# Side-chain edits in a minibinder against haloacid dehalogenase

The target is a haloacid dehalogenase from the Rhizobium/Agrobacterium group.

Target sequence: MSEWHSIWLMPAADDLQFFQAIVDDLSERFNTESFCPHLTLMEDMPRSRDDLAAALSHHFAGQTSFEAKINRVDGLPLFFRSLFAGFEAAGPLIGLKTRAVKAFERGEVESFMPHISLAYGVTEEQKAAPIADLSTRLTGKVIRFTEVVVTASAQSIPIKDWQIVYRHVLE

Starting binder sequence: MNLTDDEIKNLTLEEFKEILKEMAIEVKEVDDEEEKLKLMKDMYEFFMKKFQLTKDEKKKLEVQNYFYYLTKKYIGEYTP

Structure prediction before any mutation:
Amino acid sequence: MSEWHSIWLMPAADDLQFFQAIVDDLSERFNTESFCPHLTLMEDMPRSRDDLAAALSHHFAGQTSFEAKINRVDGLPLFFRSLFAGFEAAGPLIGLKTRAVKAFERGEVESFMPHISLAYGVTEEQKAAPIADLSTRLTGKVIRFTEVVVTASAQSIPIKDWQIVYRHVLE
Amino acid sequence: MNLTDDEIKNLTLEEFKEILKEMAIEVKEVDDEEEKLKLMKDMYEFFMKKFQLTKDEKKKLEVQNYFYYLTKKYIGEYTP
């Protein structure tokens, strides 16, 4: 039986609440599942919580909190990327992804598309109006990131069962 | 492929999986990025219609998991 975990980058509490309100509103509007907003650094790893927590605390010691700017609201024809706020893969975000790739010996920096999902599993028709509206409201917004967390989560785990199981607070 | 909502609803799970797999393979074989995106949208819309039209929660999950499997295998890893 595989233990499935991911590494998420978390916004500060007020930014997290801001995104959660949007996620909850869209999930109610479109009858989709709500979830905890986050920016994924590493996904779907068959490694234990304890192994990942130890690696995270070791390799991210001294990592400072930082800001990044939303550069777009967009959607792809993919369930988990159907509607999201995107960031440029640059500055502190690309640096943190580079560290994660080395630390966890997995993934590639070149494929990194940093984003915070706003809804999962919305249709092309459903997303058009929210993309237009949220693009106006969110583009340029500065988000502060303050934690890197281990989550019990994966594509194969029901969204309602996803949970944060370890937190590393950024300095 | 232009299937009606009723035709999609009435596809057996096996028929749905076969059609979806053919779409995923076609996406992989196309080199042009704009054409690839168009085919991905067609595949996603077909999946979403079957997903939304399927009432049984166990079958909905199976439909969803097969789309994830094909996306990972033929298109690329796009996980949360």

None of these binders has been made or assayed; all structures and binding effects are computed predictions.

## Variant 1

The starting design is the first reference. In its helix 3, lysine 41, which rests on target Pro77, changes to phenylalanine. In its tail, threonine 79, which hydrogen-bonds to target Glu43, changes to tyrosine. The predicted result is a severe impairment of binding. No reliable complex emerges, so crowding by the rings is only a possible cause.

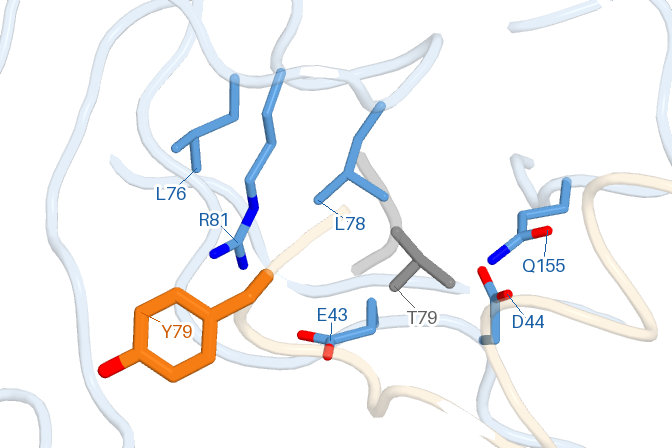
Threonine 79 to tyrosine, overlaid near target Glu43, Asp44 and Gln155, with the old side chain gray, the new one orange and target residues blue. Here and below, any dashes link polar atoms that lie close in one sampled model; the text follows the consensus of the predictions, so the two can differ.

## Variant 2

Helix 3 takes tyrosine 44 to serine and glutamate 45 to lysine. The tyrosine covers target Pro77, Leu78 and Val122 and hydrogen-bonds to the Val122 backbone, while the glutamate meets target Glu124. The computed verdict is strongly unfavorable. The binder cannot be placed with confidence, perhaps partly because serine is too short to replace the ring.

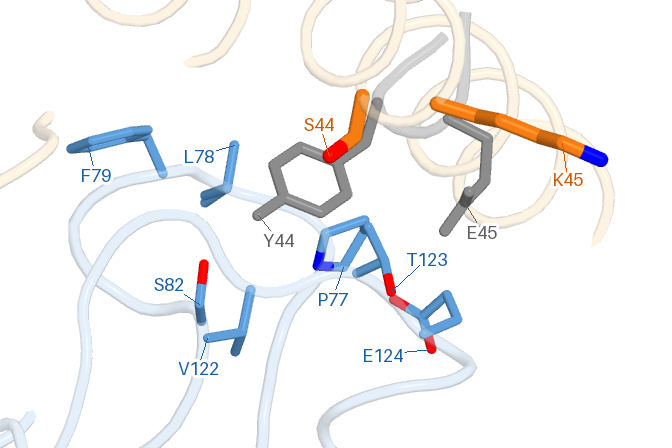
Tyrosine 44 to serine and glutamate 45 to lysine, with target Pro77, Val122 and Glu124.

## Variant 3

Tyrosine 44, bonded to target Val122, changes to histidine. Tyrosine 68 in helix 4, against target Phe79, Phe80 and Gln155, changes to glutamine. The pair is predicted to be detrimental to binding. The binder sits differently: its His44 meets target Phe80 and the Gln155 backbone, while its Gln68 makes only glancing contacts. One or both tyrosines probably help set the orientation.

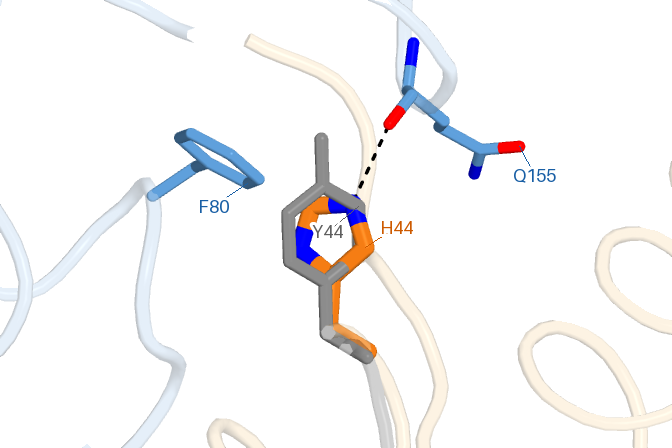
Tyrosine 44 to histidine, overlaid near target Phe80 and Gln155.

## Variant 4

Phenylalanine 67 in helix 4, which only brushes target Pro77, Leu78 and Phe79, changes to histidine. This edit greatly boosts predicted binding, and the variant becomes the reference. Binder His67 settles on target Leu78. Elsewhere, binder Tyr44 trades packing on target Val122 for Phe79, and binder Glu77 hydrogen-bonds to target Ser111. The smaller, more polar ring may let the whole interface seat better.

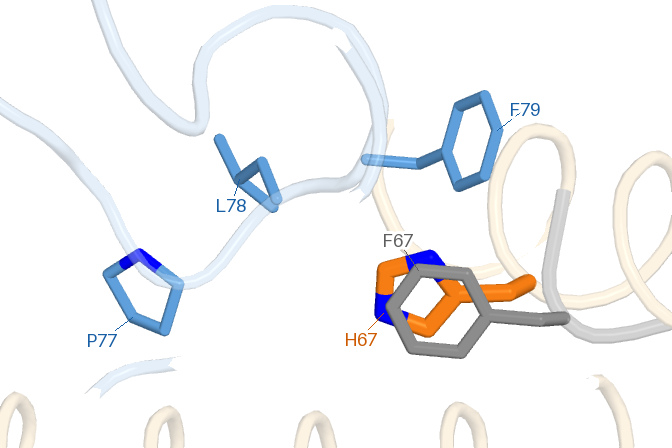
Phenylalanine 67 to histidine, with target Pro77, Leu78 and Phe79.

## Variant 5

The edits are tyrosine 44 to phenylalanine and threonine 79 to isoleucine. In the reference, these residues hydrogen-bond to target Val122 and Arg81, respectively. Modelled engagement of the target is reduced. Binder Phe44 still covers target Pro77 and Leu78, and binder Ile79 touches target Arg81, but the hydrogen bonds are gone. At least one of the two hydroxyls probably matters.

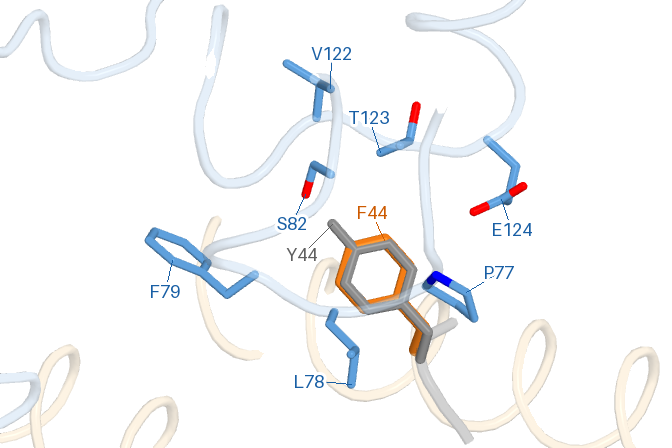
Tyrosine 44 to phenylalanine, with target Pro77, Leu78 and Val122.

## Variant 6

Phenylalanine 51 in helix 3, which lies against target Phe79, changes to tryptophan. The prediction is a wash, and the reference stays. Binder Trp51 keeps the same partner, and binder Leu61 gains contact with target Ser156. The site seems to accept a larger ring without rewarding it.

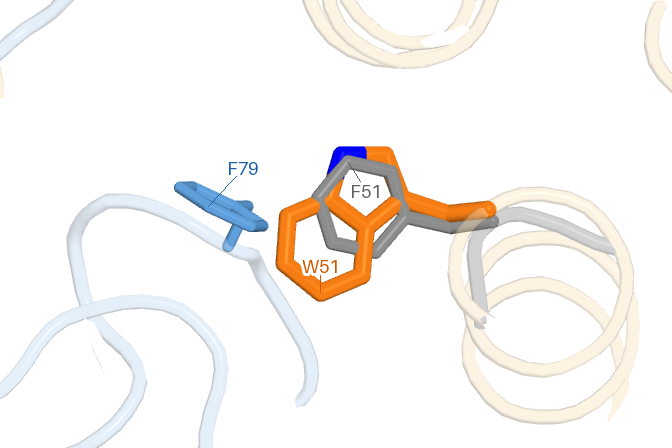
Phenylalanine 51 to tryptophan, with target Phe79.

## Variant 7

Helix 4 takes glutamine 64 to isoleucine and asparagine 65 to tyrosine. The old residues touch target Phe79 and Gln155, respectively. For this pair, the predicted verdict is strongly unfavorable. No dependable bound arrangement appears, and the effects of replacing the two amides cannot be separated.

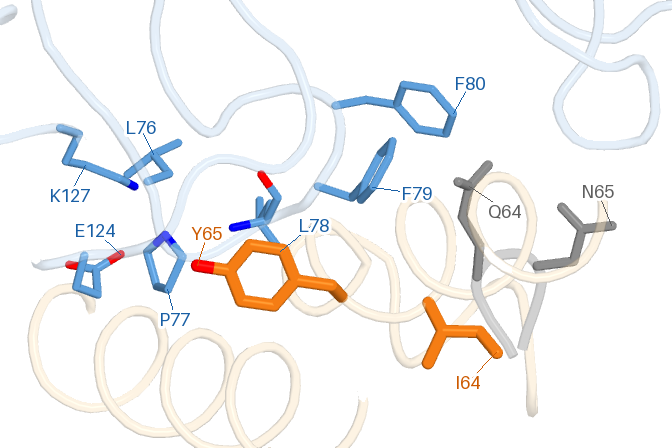
Glutamine 64 to isoleucine and asparagine 65 to tyrosine, overlaid near target Leu78, Phe79 and Phe80.

## Variant 8

Asparagine 65, beside target Gln155, and glutamate 77, a tail residue bonded to target Ser111, both change to proline. The edits are expected to be highly detrimental to binding. The binder's placement becomes uncertain. Proline lacks a backbone amide hydrogen and could distort helix 4, although losing the asparagine may be enough.

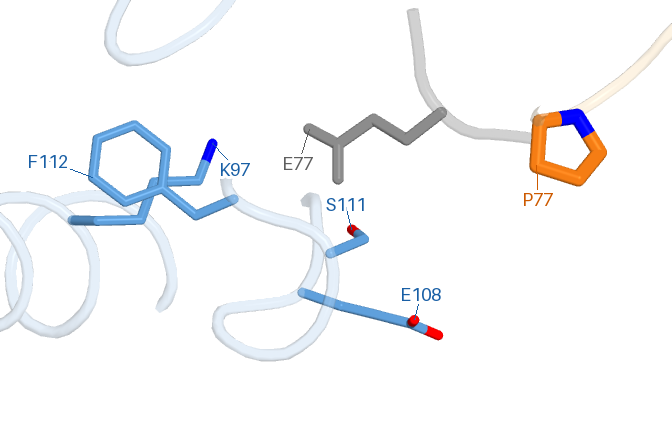
Glutamate 77 to proline, overlaid near target Glu108, Ser111 and Phe112.

## Variant 9

Asparagine 65 changes to methionine and tyrosine 68 to isoleucine. Both old residues touch target Gln155, and the tyrosine also meets target Phe80 and hydrogen-bonds to target Asp44. Together the edits sharply reduce predicted binding. There is no trustworthy complex to inspect, but nonpolar side chains may be poor partners for this partly polar patch.

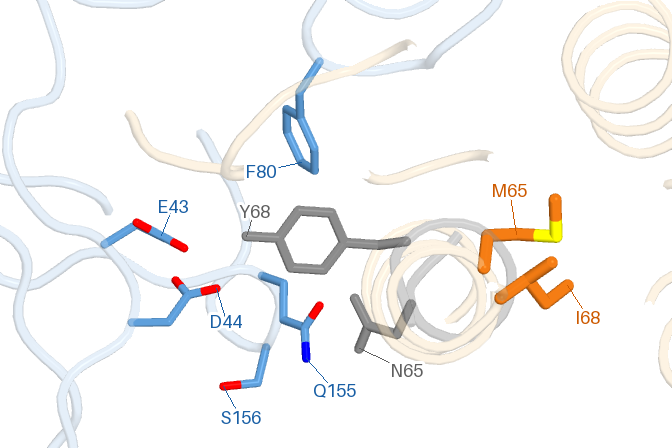
Tyrosine 68 to isoleucine and asparagine 65 to methionine, overlaid near target Asp44, Phe80 and Gln155.

## Variant 10

Asparagine 65, against target Gln155, changes to serine with no accompanying edit. Computed engagement falls far below the reference. Even this small polar replacement leaves no reliable binding mode, which suggests a need for asparagine's particular shape or amide. Its modest contact does not explain so large an effect.

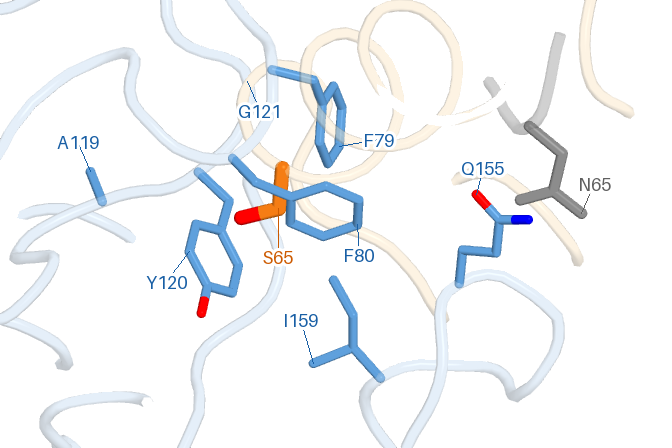
Asparagine 65 to serine, overlaid near target Phe79, Phe80 and Gln155.

## Variant 11

Methionine 40 in helix 3, on target Pro77, changes to phenylalanine, and tyrosine 78 in the tail changes to leucine. The tyrosine lies against target Leu78, Phe80 and Arg81 and hydrogen-bonds to the backbone of that loop. The predicted effect is about even, and the reference stays. Binder Leu78 only grazes target Arg81, while binder Phe40 spans target Pro77 and Leu78. A gain may offset a loss, or neither may matter much.

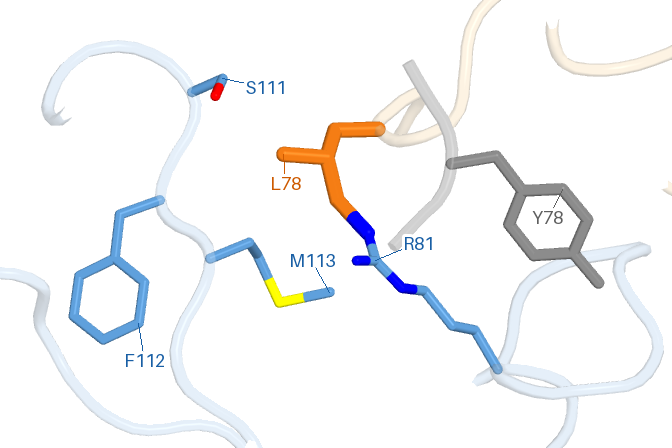
Tyrosine 78 to leucine, overlaid near target Arg81, Ser111 and Phe112.

## Variant 12

Lysine 41, touching target Pro77 and Glu124, changes to glutamate, and tyrosine 78, bonded to target Phe79 and Phe80, changes to valine. The computed verdict is neutral, and neither edit is kept. Binder Glu41 retains target Pro77 despite the like charge of target Glu124 nearby, and binder Val78 and Met40 touch target Leu78. The tyrosine's hydrogen bonds appear dispensable.

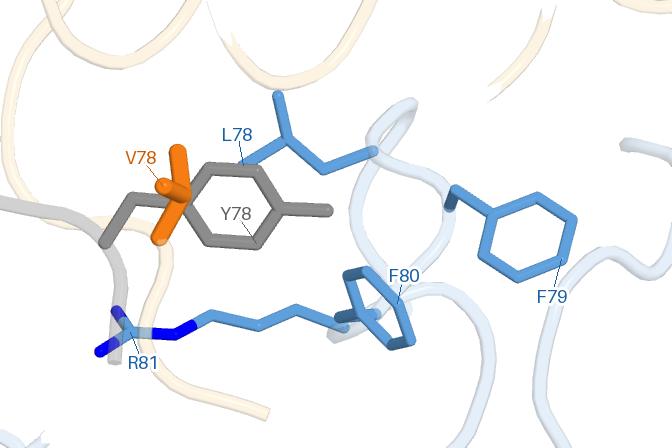
Tyrosine 78 to valine, with target Leu78, Phe79, Phe80 and Arg81.

## Variant 13

Lysine 41, on target Pro77 and Glu124, changes to methionine, and glutamine 64, on target Phe79, changes to isoleucine. The pair is predicted to be very harmful to binding. Neither new residue holds a steady contact with the target. Because position 41 accepts glutamate in variant 12 and binder Ile64 also occurs in variant 7, suspicion falls on the isoleucine, though no variant isolates it.

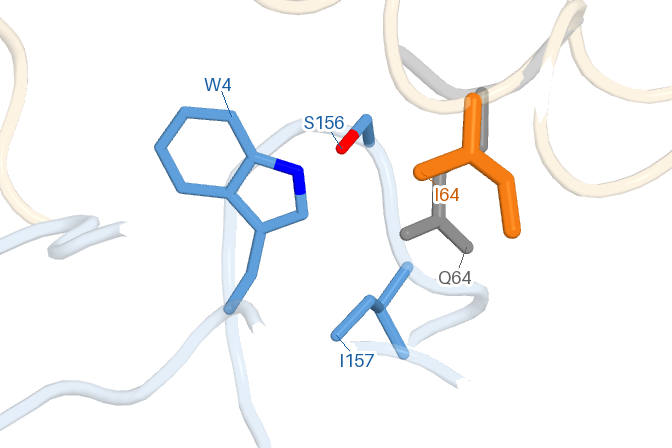
Glutamine 64 to isoleucine, overlaid near target Trp4, Ser156 and Ile157.

## Variant 14

Phenylalanine 51, against target Phe79, changes to isoleucine. Glutamate 77, bonded to target Ser111 and close to target Glu43, changes to lysine. The edits lower predicted binding. Binder Ile51 loses its contact, perhaps for lack of reach, and binder Lys77 merely skims target Glu43 and Glu108. Opposite charges probably offer little without a close pairing.

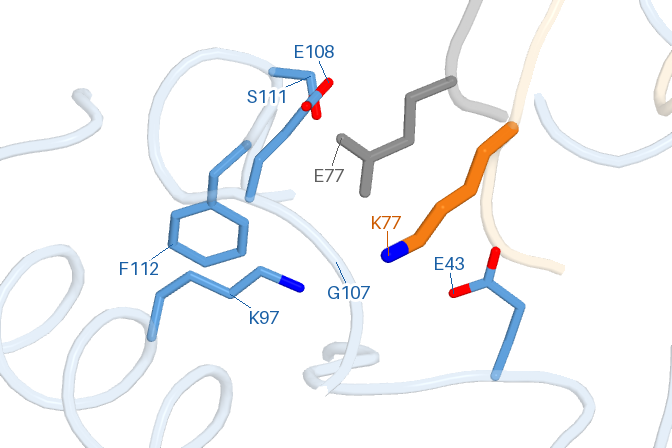
Glutamate 77 to lysine, with target Glu43, Glu108 and Ser111.

## Variant 15

Tyrosine 44 changes to histidine and tyrosine 68 to leucine. The two tyrosines hydrogen-bond to target Val122 and Asp44, respectively. Modelled engagement is weaker than in the reference. Binder His44 still lies on target Pro77 and Leu78, and binder Leu68 on target Phe80 and Gln155, but both bonds disappear. Binder His67 and Thr71 also lose target Leu78. Packing alone seems insufficient to replace the tyrosines.

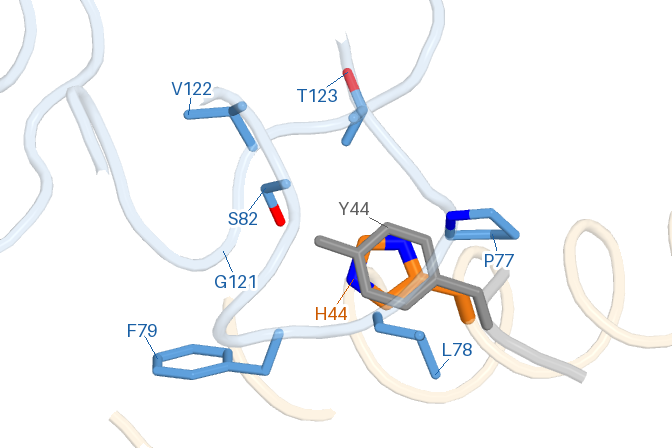
Tyrosine 44 to histidine, with target Pro77, Leu78 and Val122.

## Variant 16

Lysine 21 in helix 2, which has no lasting target contact, changes to glutamate. Threonine 71 in helix 4, on target Leu78, changes to isoleucine. The prediction is an improvement, and both edits pass into the reference. Binder Glu21 stays off the interface, while binder Ile71 keeps target Leu78. Binder Tyr44 regains packing on target Val122, and binder Glu77 lets go of target Ser111. Isoleucine plausibly suits a leucine neighbor better than polar threonine does, but either edit could contribute.

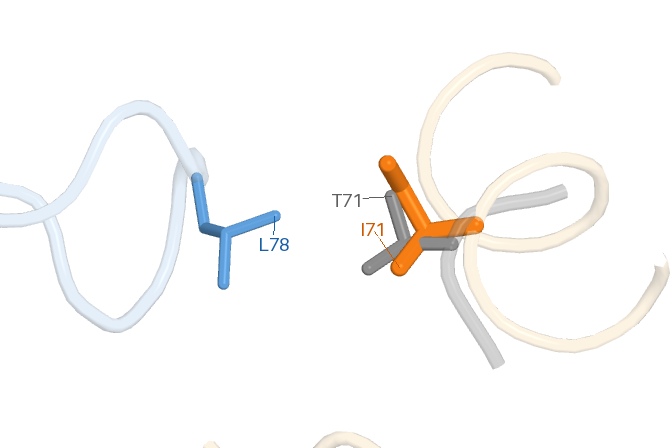
Threonine 71 to isoleucine, with target Leu78.

## Variant 17

Phenylalanine 47 in helix 3, against target Phe79, changes to leucine. Asparagine 65, now only lightly touching target Gln155 and Ser156, changes to threonine. The predicted verdict is strongly unfavorable. No credible complex results. This fits the other replacements of the asparagine, although the lost ring may add to the cost.

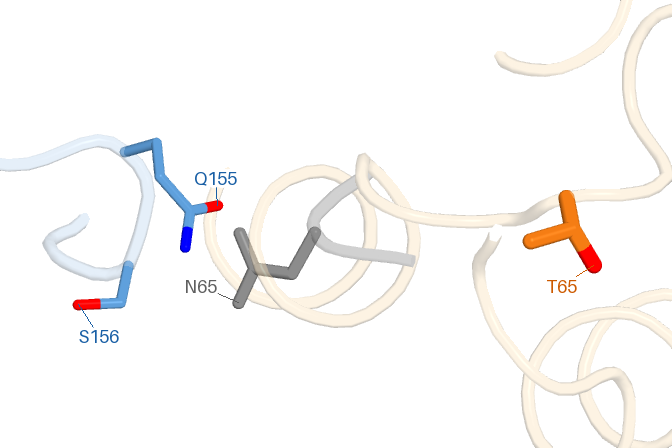
Asparagine 65 to threonine, overlaid near target Gln155 and Ser156.

## Variant 18

In helix 3, leucine 37, on target Pro77, changes to phenylalanine, and glutamate 45, hydrogen-bonded to the backbone of target Glu124, changes to arginine. The edits are expected to be highly detrimental to binding. Binder Phe37 keeps its partner, but binder Arg45 scarcely reaches target Glu124. The backbone bond may be worth more than relief from like charges, or the added ring may disturb the fit.

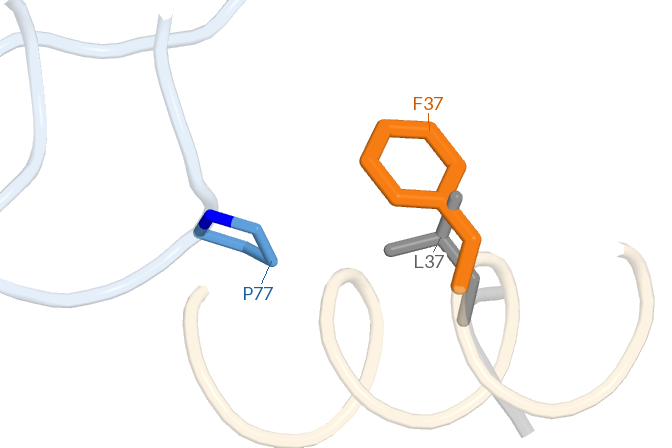
Leucine 37 to phenylalanine, with target Pro77.

## What the target wants from a binder

The best design is variant 16, predicted to bind far better than the start. It carries phenylalanine 67 to histidine, lysine 21 to glutamate and threonine 71 to isoleucine.

Final binder sequence: MNLTDDEIKNLTLEEFKEILEEMAIEVKEVDDEEEKLKLMKDMYEFFMKKFQLTKDEKKKLEVQNYHYYLIKKYIGEYTP

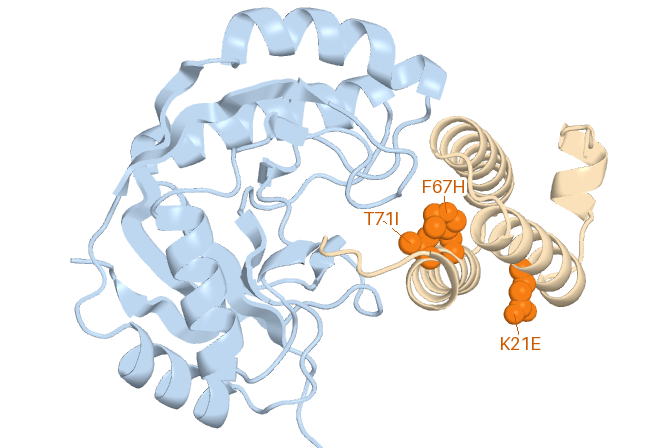
The final complex, with the target pale blue, the binder pale orange and side chains that differ from the start as orange spheres.

The predictions favor a binder that surrounds the target's hydrophobic loop from Pro77 to Phe80. Nonpolar binder Leu37 and Met40 cover target Pro77, and binder Phe47, Met48 and an aromatic residue at 51 join Gln64 around target Phe79. Binder His67 and Ile71 meet target Leu78, and the histidine is the one gain traced to a single edit.

Around this core, the predictions favor specific polar side chains on the binder: Tyr44 bonded to the target Val122 backbone, Glu45 to the target Glu124 backbone, Tyr68 to target Asp44 and Thr79 to target Arg81. The evidence for these comes from paired edits, whereas binder Asn65 matters even when changed alone. Binder positions 40, 41 and 78 allow some variation. The predictions disfavor replacing Asn65, placing isoleucine at 64, and giving up the hydrogen bonds at 44, 45, 68 or 79 for extra hydrophobicity or a seemingly better charge match.